# Mutating a minibinder against a Bacillota PRC-barrel protein

A surface that mixes oily side chains with charges and exposed backbone poses a chemical problem: a binder gains from burying the oily parts, but pays for any polar group it strips of water and leaves unpaired. The site here, on a PRC-barrel domain-containing protein from Bacillota, is such a surface.

Target sequence: MKANILLNVAVVSQKNGRRHGLVKSLVVVNHVVQYLVISTGGLFSKAQIFKPENIIDVNYKRLIIASEKDIIKIEGKKVKTYLEEAFPLMDYPVVDKNGEAFGHIVNATIEDGSFIISEYEISRSFFDDIDHGFAIIPAAELDYRDQVLHYQKEMFDLRFEKQGTGIANKLLGAK

Starting 63-residue minibinder: SKPDRFTQIIEFLVGDFEGLAEANRTIANYRASGYDVDVDVEEDIDEDGNEIVVITLDARRRQ

Predicted structure:
């Protein structure tokens, strides 16, 4: 499934039948979605999280969890560990081998059940997005270190979602 | 124009995961923009007695 289908989806507990908020963020560790973040929309409400293992069912309207007790809070003492090991999936920046700006994450392909990420979709620039679509990068070609994602391959190894056939290429005459 | 060096402090309540996610993105964006960033994370208590996270960034333009 694509990661974006999980965003802004209502979280419902099977046990109490209640809605507990919307999915606002996906937290990634070692190319696995480790936590989903719920927000109730209040400016002063603390964000709450649940693990993918507690998901019973997902569709475009609802994410069903086993119990409302699966919704937990992050402890403050784990903040440093989070910053070192985890990142929020959406809009996260990517650098190239030289540490120069490469782009940012706009989506990912997630395996059902395991929540392992197989590929990321990267926006490189406004014009690249129009001409070629997003860059499609296997998870193994990105490395999370020093609190930023690193694309480890060469620029000529890049694959795009519209490989050589963009609507913008046909309409704008870009070759 | 980008400064050669700056310090930034980011504060949010303990348990504010949106604040944590935004801090993480902010640090990553500085590194992607050509800065070496040293990050210090501390817990503190604000004037109202709430537990907070205080992140101090020391950013230096990469040479």
């Amino acid at each position: 499934m694509k990661a974006n289908i999980l965003l802004n989806v209502a979280v419902v507990s099977q046990k109490n039948g209640r809605r507990h908020g919307l999915v606002k963020s996906l937290v990634v560790v070692n190319h696995v979605v480790q936590y989903l973040v719920i927000s109730t929309g209040g400016l002063f409400s603390k964000a709450q999280i649940f693990k993918p293992e507690n998901i019973i069912d997902v569709n475009y309207k609802r994410l069903i969890i086993a119990s409302e007790k699966d919704i937990i809070k992050i402890e403050g003492k784990k903040v440093k560990t989070y910053l070192e090991e985890a990142f929020p999936l959406m809009d996260y920046p990517v650098v190239d081998k030289n540490g120069e700006a490469f782009g940012h994450i706009v989506n990912a392909t997630i395996e059902d059940g395991s929540f392992i990420i197989s590929e990321y979709e990267i926006s490189r620039s406004f014009f690249d997005d129009i001409d070629h679509g997003f860059a499609i990068i296997p998870a193994a070609e990105l490395d999370y270190r020093d609190q930023v994602l690193h694309y480890q391959k060469e620029m000529f190894d890049l694959r795009f979602e519209k490989q050589g056939t963009g609507i913008a290429n046909k309409l704008l005459g870009a070759k | 124009s980008k400064p050669d060096r700056f310090t930034q402090i980011i504060e949010f309540l303990v348990g504010d995961f949106e604040g944590l996610a935004e801090a993480n993105r902010t640090i990553a964006n500085y590194r992607a923009s050509g800065y070496d960033v040293d990050v210090d994370v501390e817990e503190d208590i604000d004037e109202d007695g709430n537990e907070i996270v205080v992140i101090t960034l020391d950013a230096r333009r990469r040479q």

All structures and outcomes below are computed rather than measured, with each model scored at its interface. Each mutant is built on, and compared with, the incumbent, meaning the best design so far. Mutations always refer to the binder.

## p.Asn24Gln

The helix mutation p.Asn24Gln is superior to the start by the score and gives the new incumbent. Asn24 lies against target Leu83, Pro88 and Tyr92, hydrogen bonding to Tyr92 and the Ala86 backbone. Glutamine keeps the backbone bond, trades the Tyr92 bond for bonds to target Tyr82 and Tyr144, and meets Phe87 in place of Pro88. The extra methylene probably carries the amide to better partners.

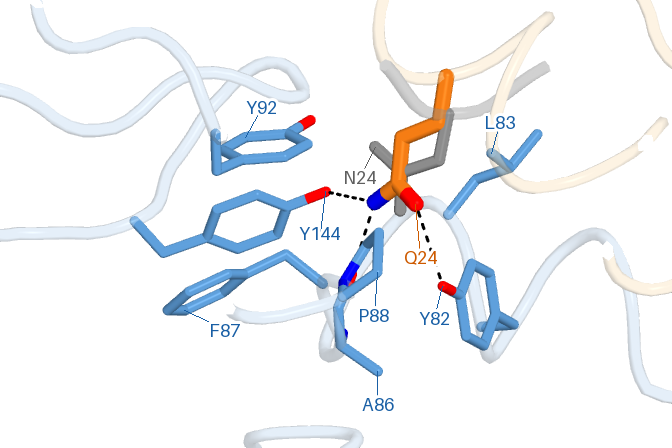
Close-up of p.Asn24Gln, with the old side chain gray, the new one orange and target residues, including Tyr82, Ala86 and Tyr144, blue. Only one of the repeated predictions is pictured each time, with dashes for its possible hydrogen bonds; a bond that most other predictions lack is treated as absent in the text.

## p.Ala28Gly + p.Arg31Met + p.Ala32Glu + p.Arg62His

Together, p.Ala28Gly + p.Arg31Met + p.Ala32Glu + p.Arg62His are predicted to be strongly deleterious, and the mutant cannot be placed reliably on the target. In the incumbent's helix, Ala28 nestles against target Tyr92, Pro93 and Val148, Arg31 hydrogen bonds to target Asp146 and Gln147, and Ala32 meets target Ala101. Loop residue Arg62 only grazes target Gly99. Glycine may loosen the helix, and methionine lacks arginine's side-chain donors, but no single mutation can be blamed.

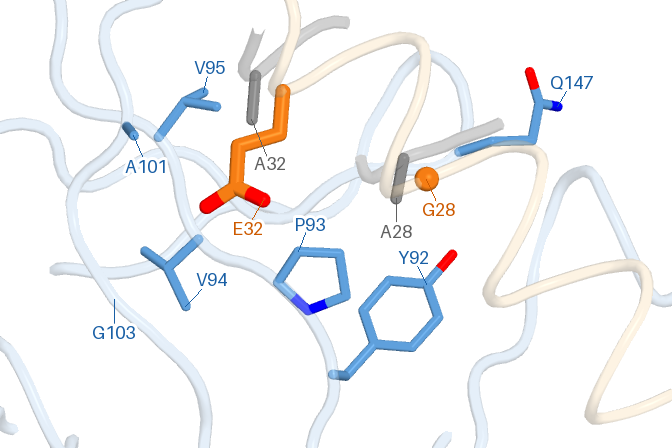
Close-up of p.Ala32Glu and p.Ala28Gly with target Tyr92, Pro93 and Ala101.

## p.Gln24Met

The p.Gln24Met mutant is far inferior by the score. Methionine contacts target Leu83, Phe87 and Pro88, but gives up glutamine's hydrogen bonds to Tyr82, Tyr144 and the Ala86 backbone. Since the side chains are similar in size, this suggests that position 24 needs polar chemistry as well as reach.

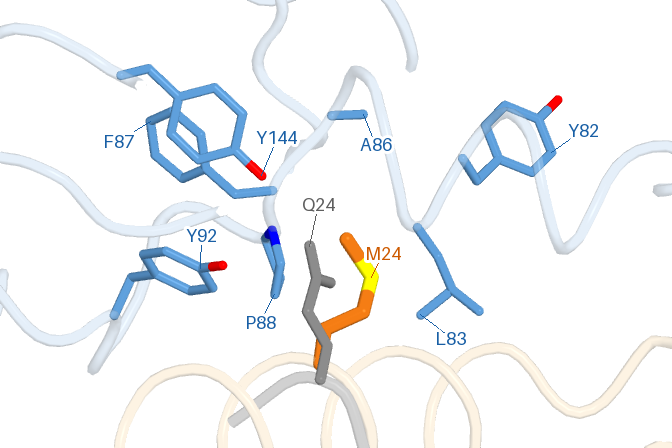
Close-up of p.Gln24Met with target Tyr82, Leu83, Phe87 and Tyr144.

## p.Arg25Phe

At the next helix position, p.Arg25Phe is predicted to be beneficial and is carried forward. Arginine rests on target Pro88 and Tyr92 and hydrogen bonds to the Met90 backbone. Phenylalanine sacrifices that bond but extends the contact to target Asp91 and Pro93. A flat, rigid ring plausibly suits this proline and tyrosine surface better than a flexible, charged chain.

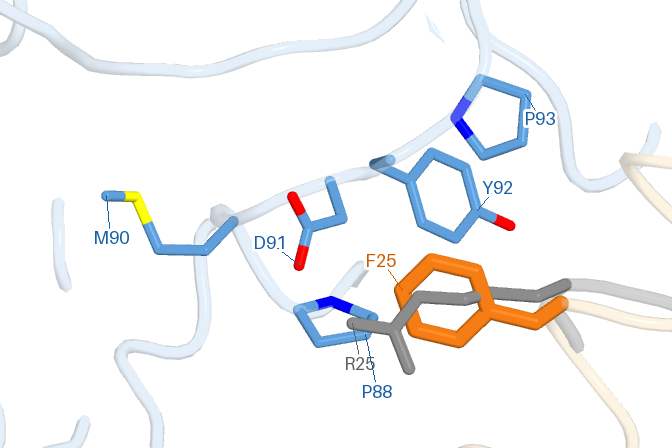
Close-up of p.Arg25Phe with target Pro88, Tyr92 and Pro93.

## p.Val53Asn

In the third strand, p.Val53Asn is predicted to be neutral, so the incumbent stays. Valine sits against target Val79, which asparagine only brushes, and binder Val14 loses touch with target Gly76. These contacts apparently contribute little here.

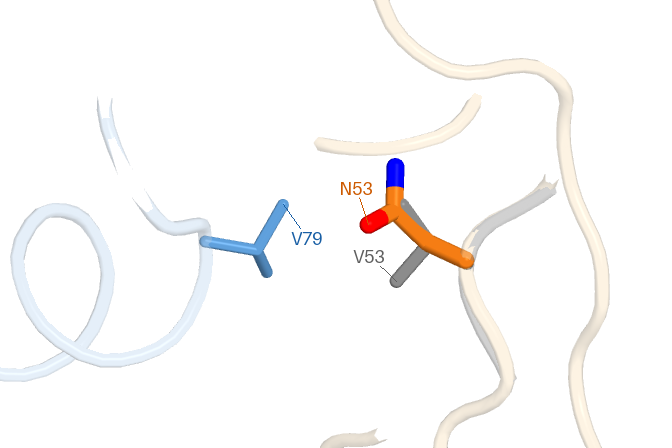
Close-up of p.Val53Asn with target Val79.

## p.Gly15Ile

By the score, p.Gly15Ile, in the loop before the helix, is inferior. Glycine lightly skims target Lys46, Ala47, Ile74 and Gly76, whereas isoleucine leans on Lys46. Elsewhere, binder Phe17 loses target Ser25, binder Ala32 loses target Ala101, and binder Val41 moves from target Val79 to Leu83. The added bulk may nudge the whole binder out of position.

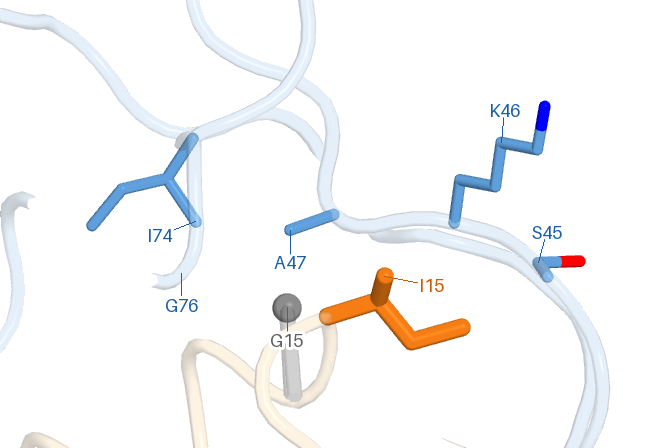
Close-up of p.Gly15Ile with target Lys46, Ala47 and Ile74.

## p.Val14Arg + p.Phe17Leu + p.Phe25Tyr + p.Ala28Met

The combination p.Val14Arg + p.Phe17Leu + p.Phe25Tyr + p.Ala28Met is far inferior by the score and yields no trustworthy bound arrangement. It alters the loop contact with target Gly76, the helix contact with target Val27, Val37 and Tyr82, and two helix residues facing target Tyr92 and Pro93. Leucine may underfill its site and methionine may crowd alanine's, but the effects cannot be separated.

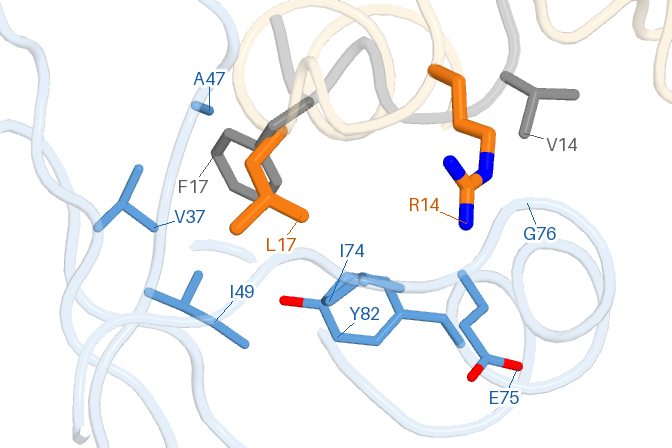
Close-up of p.Phe17Leu and p.Val14Arg with target Val37, Gly76 and Tyr82.

## p.Leu20Val

Shortening a helix side chain with p.Leu20Val is predicted to be strongly deleterious. Leucine spans target Tyr82 and Leu83, while valine reaches only Tyr82. Binder Phe17 also slides from target Ser25 and Val27 toward Ile49. Valine is hydrophobic too, but its shorter reach and its β-branching, which helices disfavor, probably both count against it.

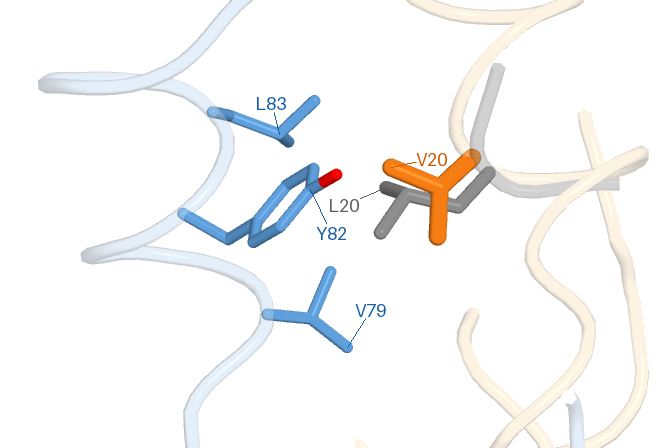
Close-up of p.Leu20Val with target Val79, Tyr82 and Leu83.

## p.Val53Tyr

With p.Val53Tyr, the design is far inferior by the score. Tyrosine keeps the strand's contact with target Val79 and adds a hydrogen bond to the Gly76 backbone. However, binder Val14, Phe17 and Val41 lose target Gly76, Ser25 and Val79, respectively. The large ring seems to win its own contacts at the expense of others.

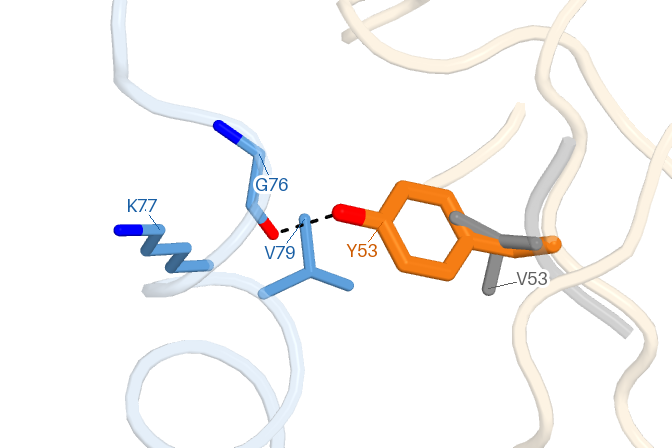
Close-up of p.Val53Tyr with target Gly76, Lys77 and Val79.

## p.Val39Ser

The second-strand mutation p.Val39Ser is predicted to be deleterious. Either residue makes only glancing contact with target Gln147, so the direct contacts do not explain the result. Binder Val41 does lose target Val79, perhaps because serine supports the binder's sheet less well than valine.

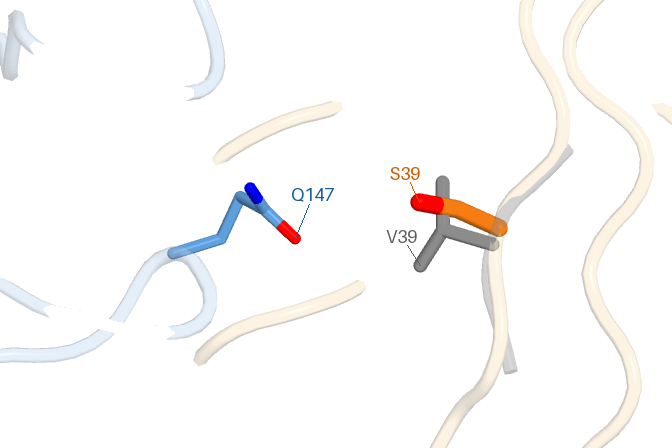
Close-up of p.Val39Ser with target Gln147.

## p.Gly15Lys

Back in the loop, p.Gly15Lys is inferior by the score. Glycine's light contacts give way to a lysine with no consistent partner, and binder Phe17 again loses target Ser25. Repulsion from target Lys46 is possible, but uncharged isoleucine also does worse, so a need for glycine's size or backbone freedom is the simpler inference.

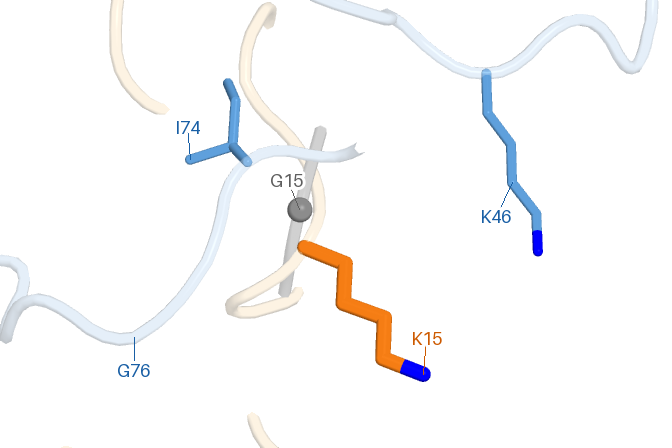
Close-up of p.Gly15Lys with target Lys46, Ile74 and Gly76.

## p.Phe25Met

A strongly deleterious effect is predicted for p.Phe25Met. Methionine retains target Asp91, Tyr92 and Pro93 but lets go of Pro88. Further along the helix, binder Ala28 loses target Val148 and binder Ala32 loses target Ala101. With arginine and methionine both trailing phenylalanine, the ring's shape appears to matter beyond simple hydrophobicity.

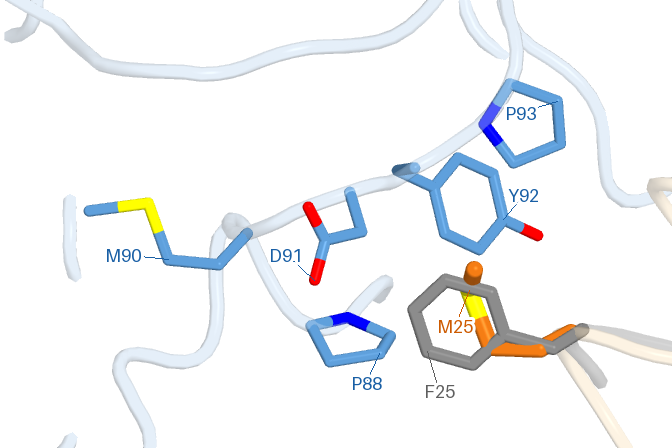
Close-up of p.Phe25Met with target Pro88, Asp91, Tyr92 and Pro93.

## p.Lys2Leu + p.Val14Asp + p.Glu22Asp + p.Val53Asn

The mutant p.Lys2Leu + p.Val14Asp + p.Glu22Asp + p.Val53Asn is superior by the score, and all four mutations enter the incumbent. Loop position 14 exchanges contact with target Gly76 for a salt bridge to target Lys46, while Asn53 stays against target Val79. Loop position 2 and helix position 22 have no lasting target contact before or after.

Binder Phe12 and Leu13 now reach target Val79 and Leu43, respectively. Binder Phe17 leaves target Ala47 and gains a backbone hydrogen bond with target Thr40, while binder Arg62 loses its bond to target Gly99. The salt bridge is an attractive explanation, especially as p.Val53Asn alone is predicted to be neutral, but no mutant isolates it.

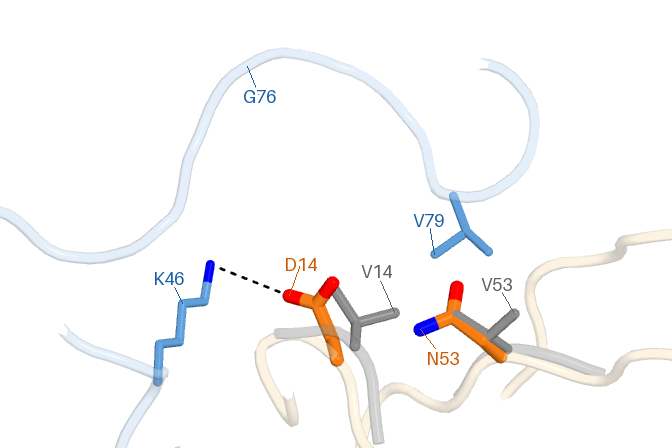
Close-up of p.Val14Asp and p.Val53Asn with target Lys46, Gly76 and Val79.

## p.Asn29Ile

The helix mutation p.Asn29Ile is about level with the incumbent by the score and is not kept. Both side chains merely graze target Pro93, so the added hydrophobic surface probably finds little to cover.

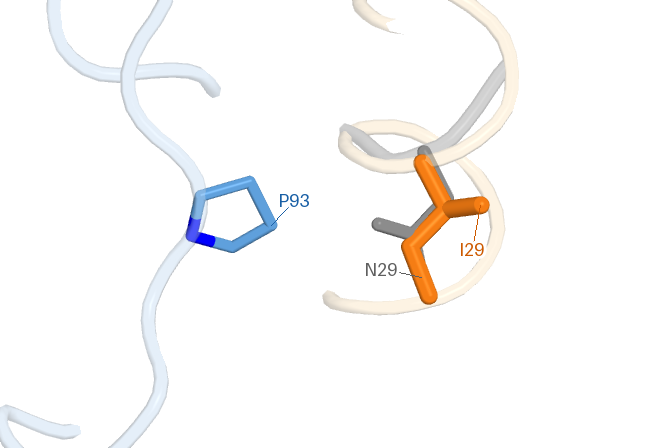
Close-up of p.Asn29Ile with target Pro93.

## p.Gly15Gln + p.Asp16Lys + p.Ala21Ile + p.Asn53Thr

As a set, p.Gly15Gln + p.Asp16Lys + p.Ala21Ile + p.Asn53Thr are predicted to be strongly deleterious. The incumbent's Gly15 shares a backbone hydrogen bond with target Ala47. Glutamine instead presses against target Lys46, whose salt bridge to binder Asp14 disappears. Binder position 16 stays marginal, Ile21 sits more firmly on target Pro88, and Thr53 retains target Val79. A disturbed loop would fit the other Gly15 mutants, although any of the four mutations may contribute.

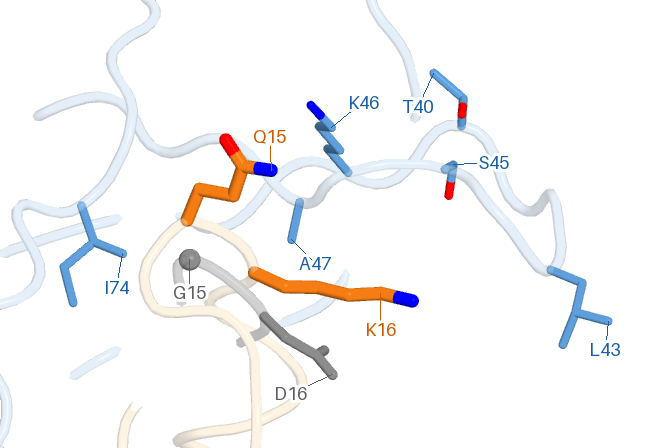
Close-up of p.Gly15Gln and p.Asp16Lys with target Thr40, Leu43, Lys46 and Ala47.

## p.Phe17Lys

At the start of the helix, p.Phe17Lys is inferior by the score and is dropped. Phenylalanine contacts target Ser25, Val27, Val37, Thr40 and Tyr82, whereas lysine meets only Ala47. The backbone bond to target Thr40 goes, as does the bond from binder Gln24 to target Tyr82. A slender, charged chain is presumably a poor match for this largely nonpolar patch.

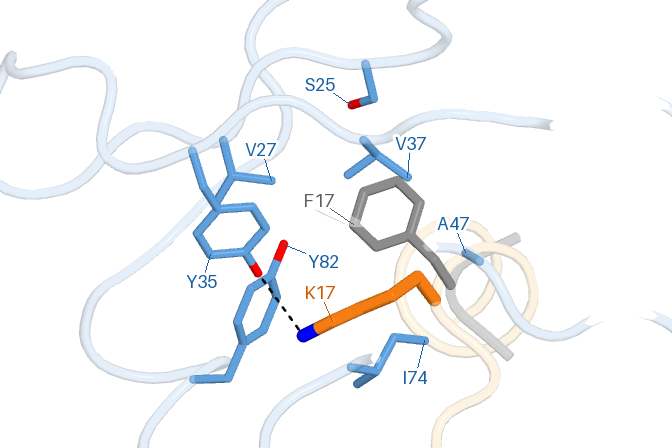
Close-up of p.Phe17Lys with target Val27, Val37, Ala47 and Tyr82.

## The final design

The best design overall carries p.Lys2Leu + p.Val14Asp + p.Glu22Asp + p.Asn24Gln + p.Arg25Phe + p.Val53Asn. It is far superior to the start by the score, and its interface is predicted with confidence.

Final sequence: SLPDRFTQIIEFLDGDFEGLADAQFTIANYRASGYDVDVDVEEDIDEDGNEINVITLDARRRQ

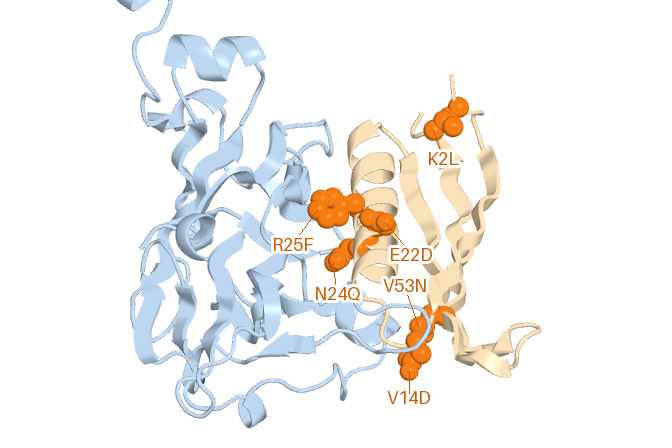
The whole final complex, with the target pale blue, the binder pale orange and side chains that differ from the start as orange spheres.

## What this target wants from a binder

The predictions favor a helix with a polar residue set among hydrophobic anchors. Binder position 17 suits an aromatic ring against target Val27, Val37 and Tyr82, and position 20 a leucine that reaches target Leu83. Position 24 does best with an amide long enough to bond to target Tyr82 and Tyr144, and position 25 with a ring across target Pro88, Tyr92 and Pro93.

The favored binder loop keeps Gly15 and places Asp14 by target Lys46. Further along, small Ala28 and Ala32 sit close to the target, and binder Arg31 pairs with target Asp146. Support for positions 14, 28, 31 and 32 is weaker, because they change only in combinations.

The predictions argue against bulky side chains at binder position 15, lysine at 17, shortening at 20, methionine at 24 or 25, serine at 39 and a large ring at 53. Judge any new contact by what the rest of the modelled interface gives up to make it.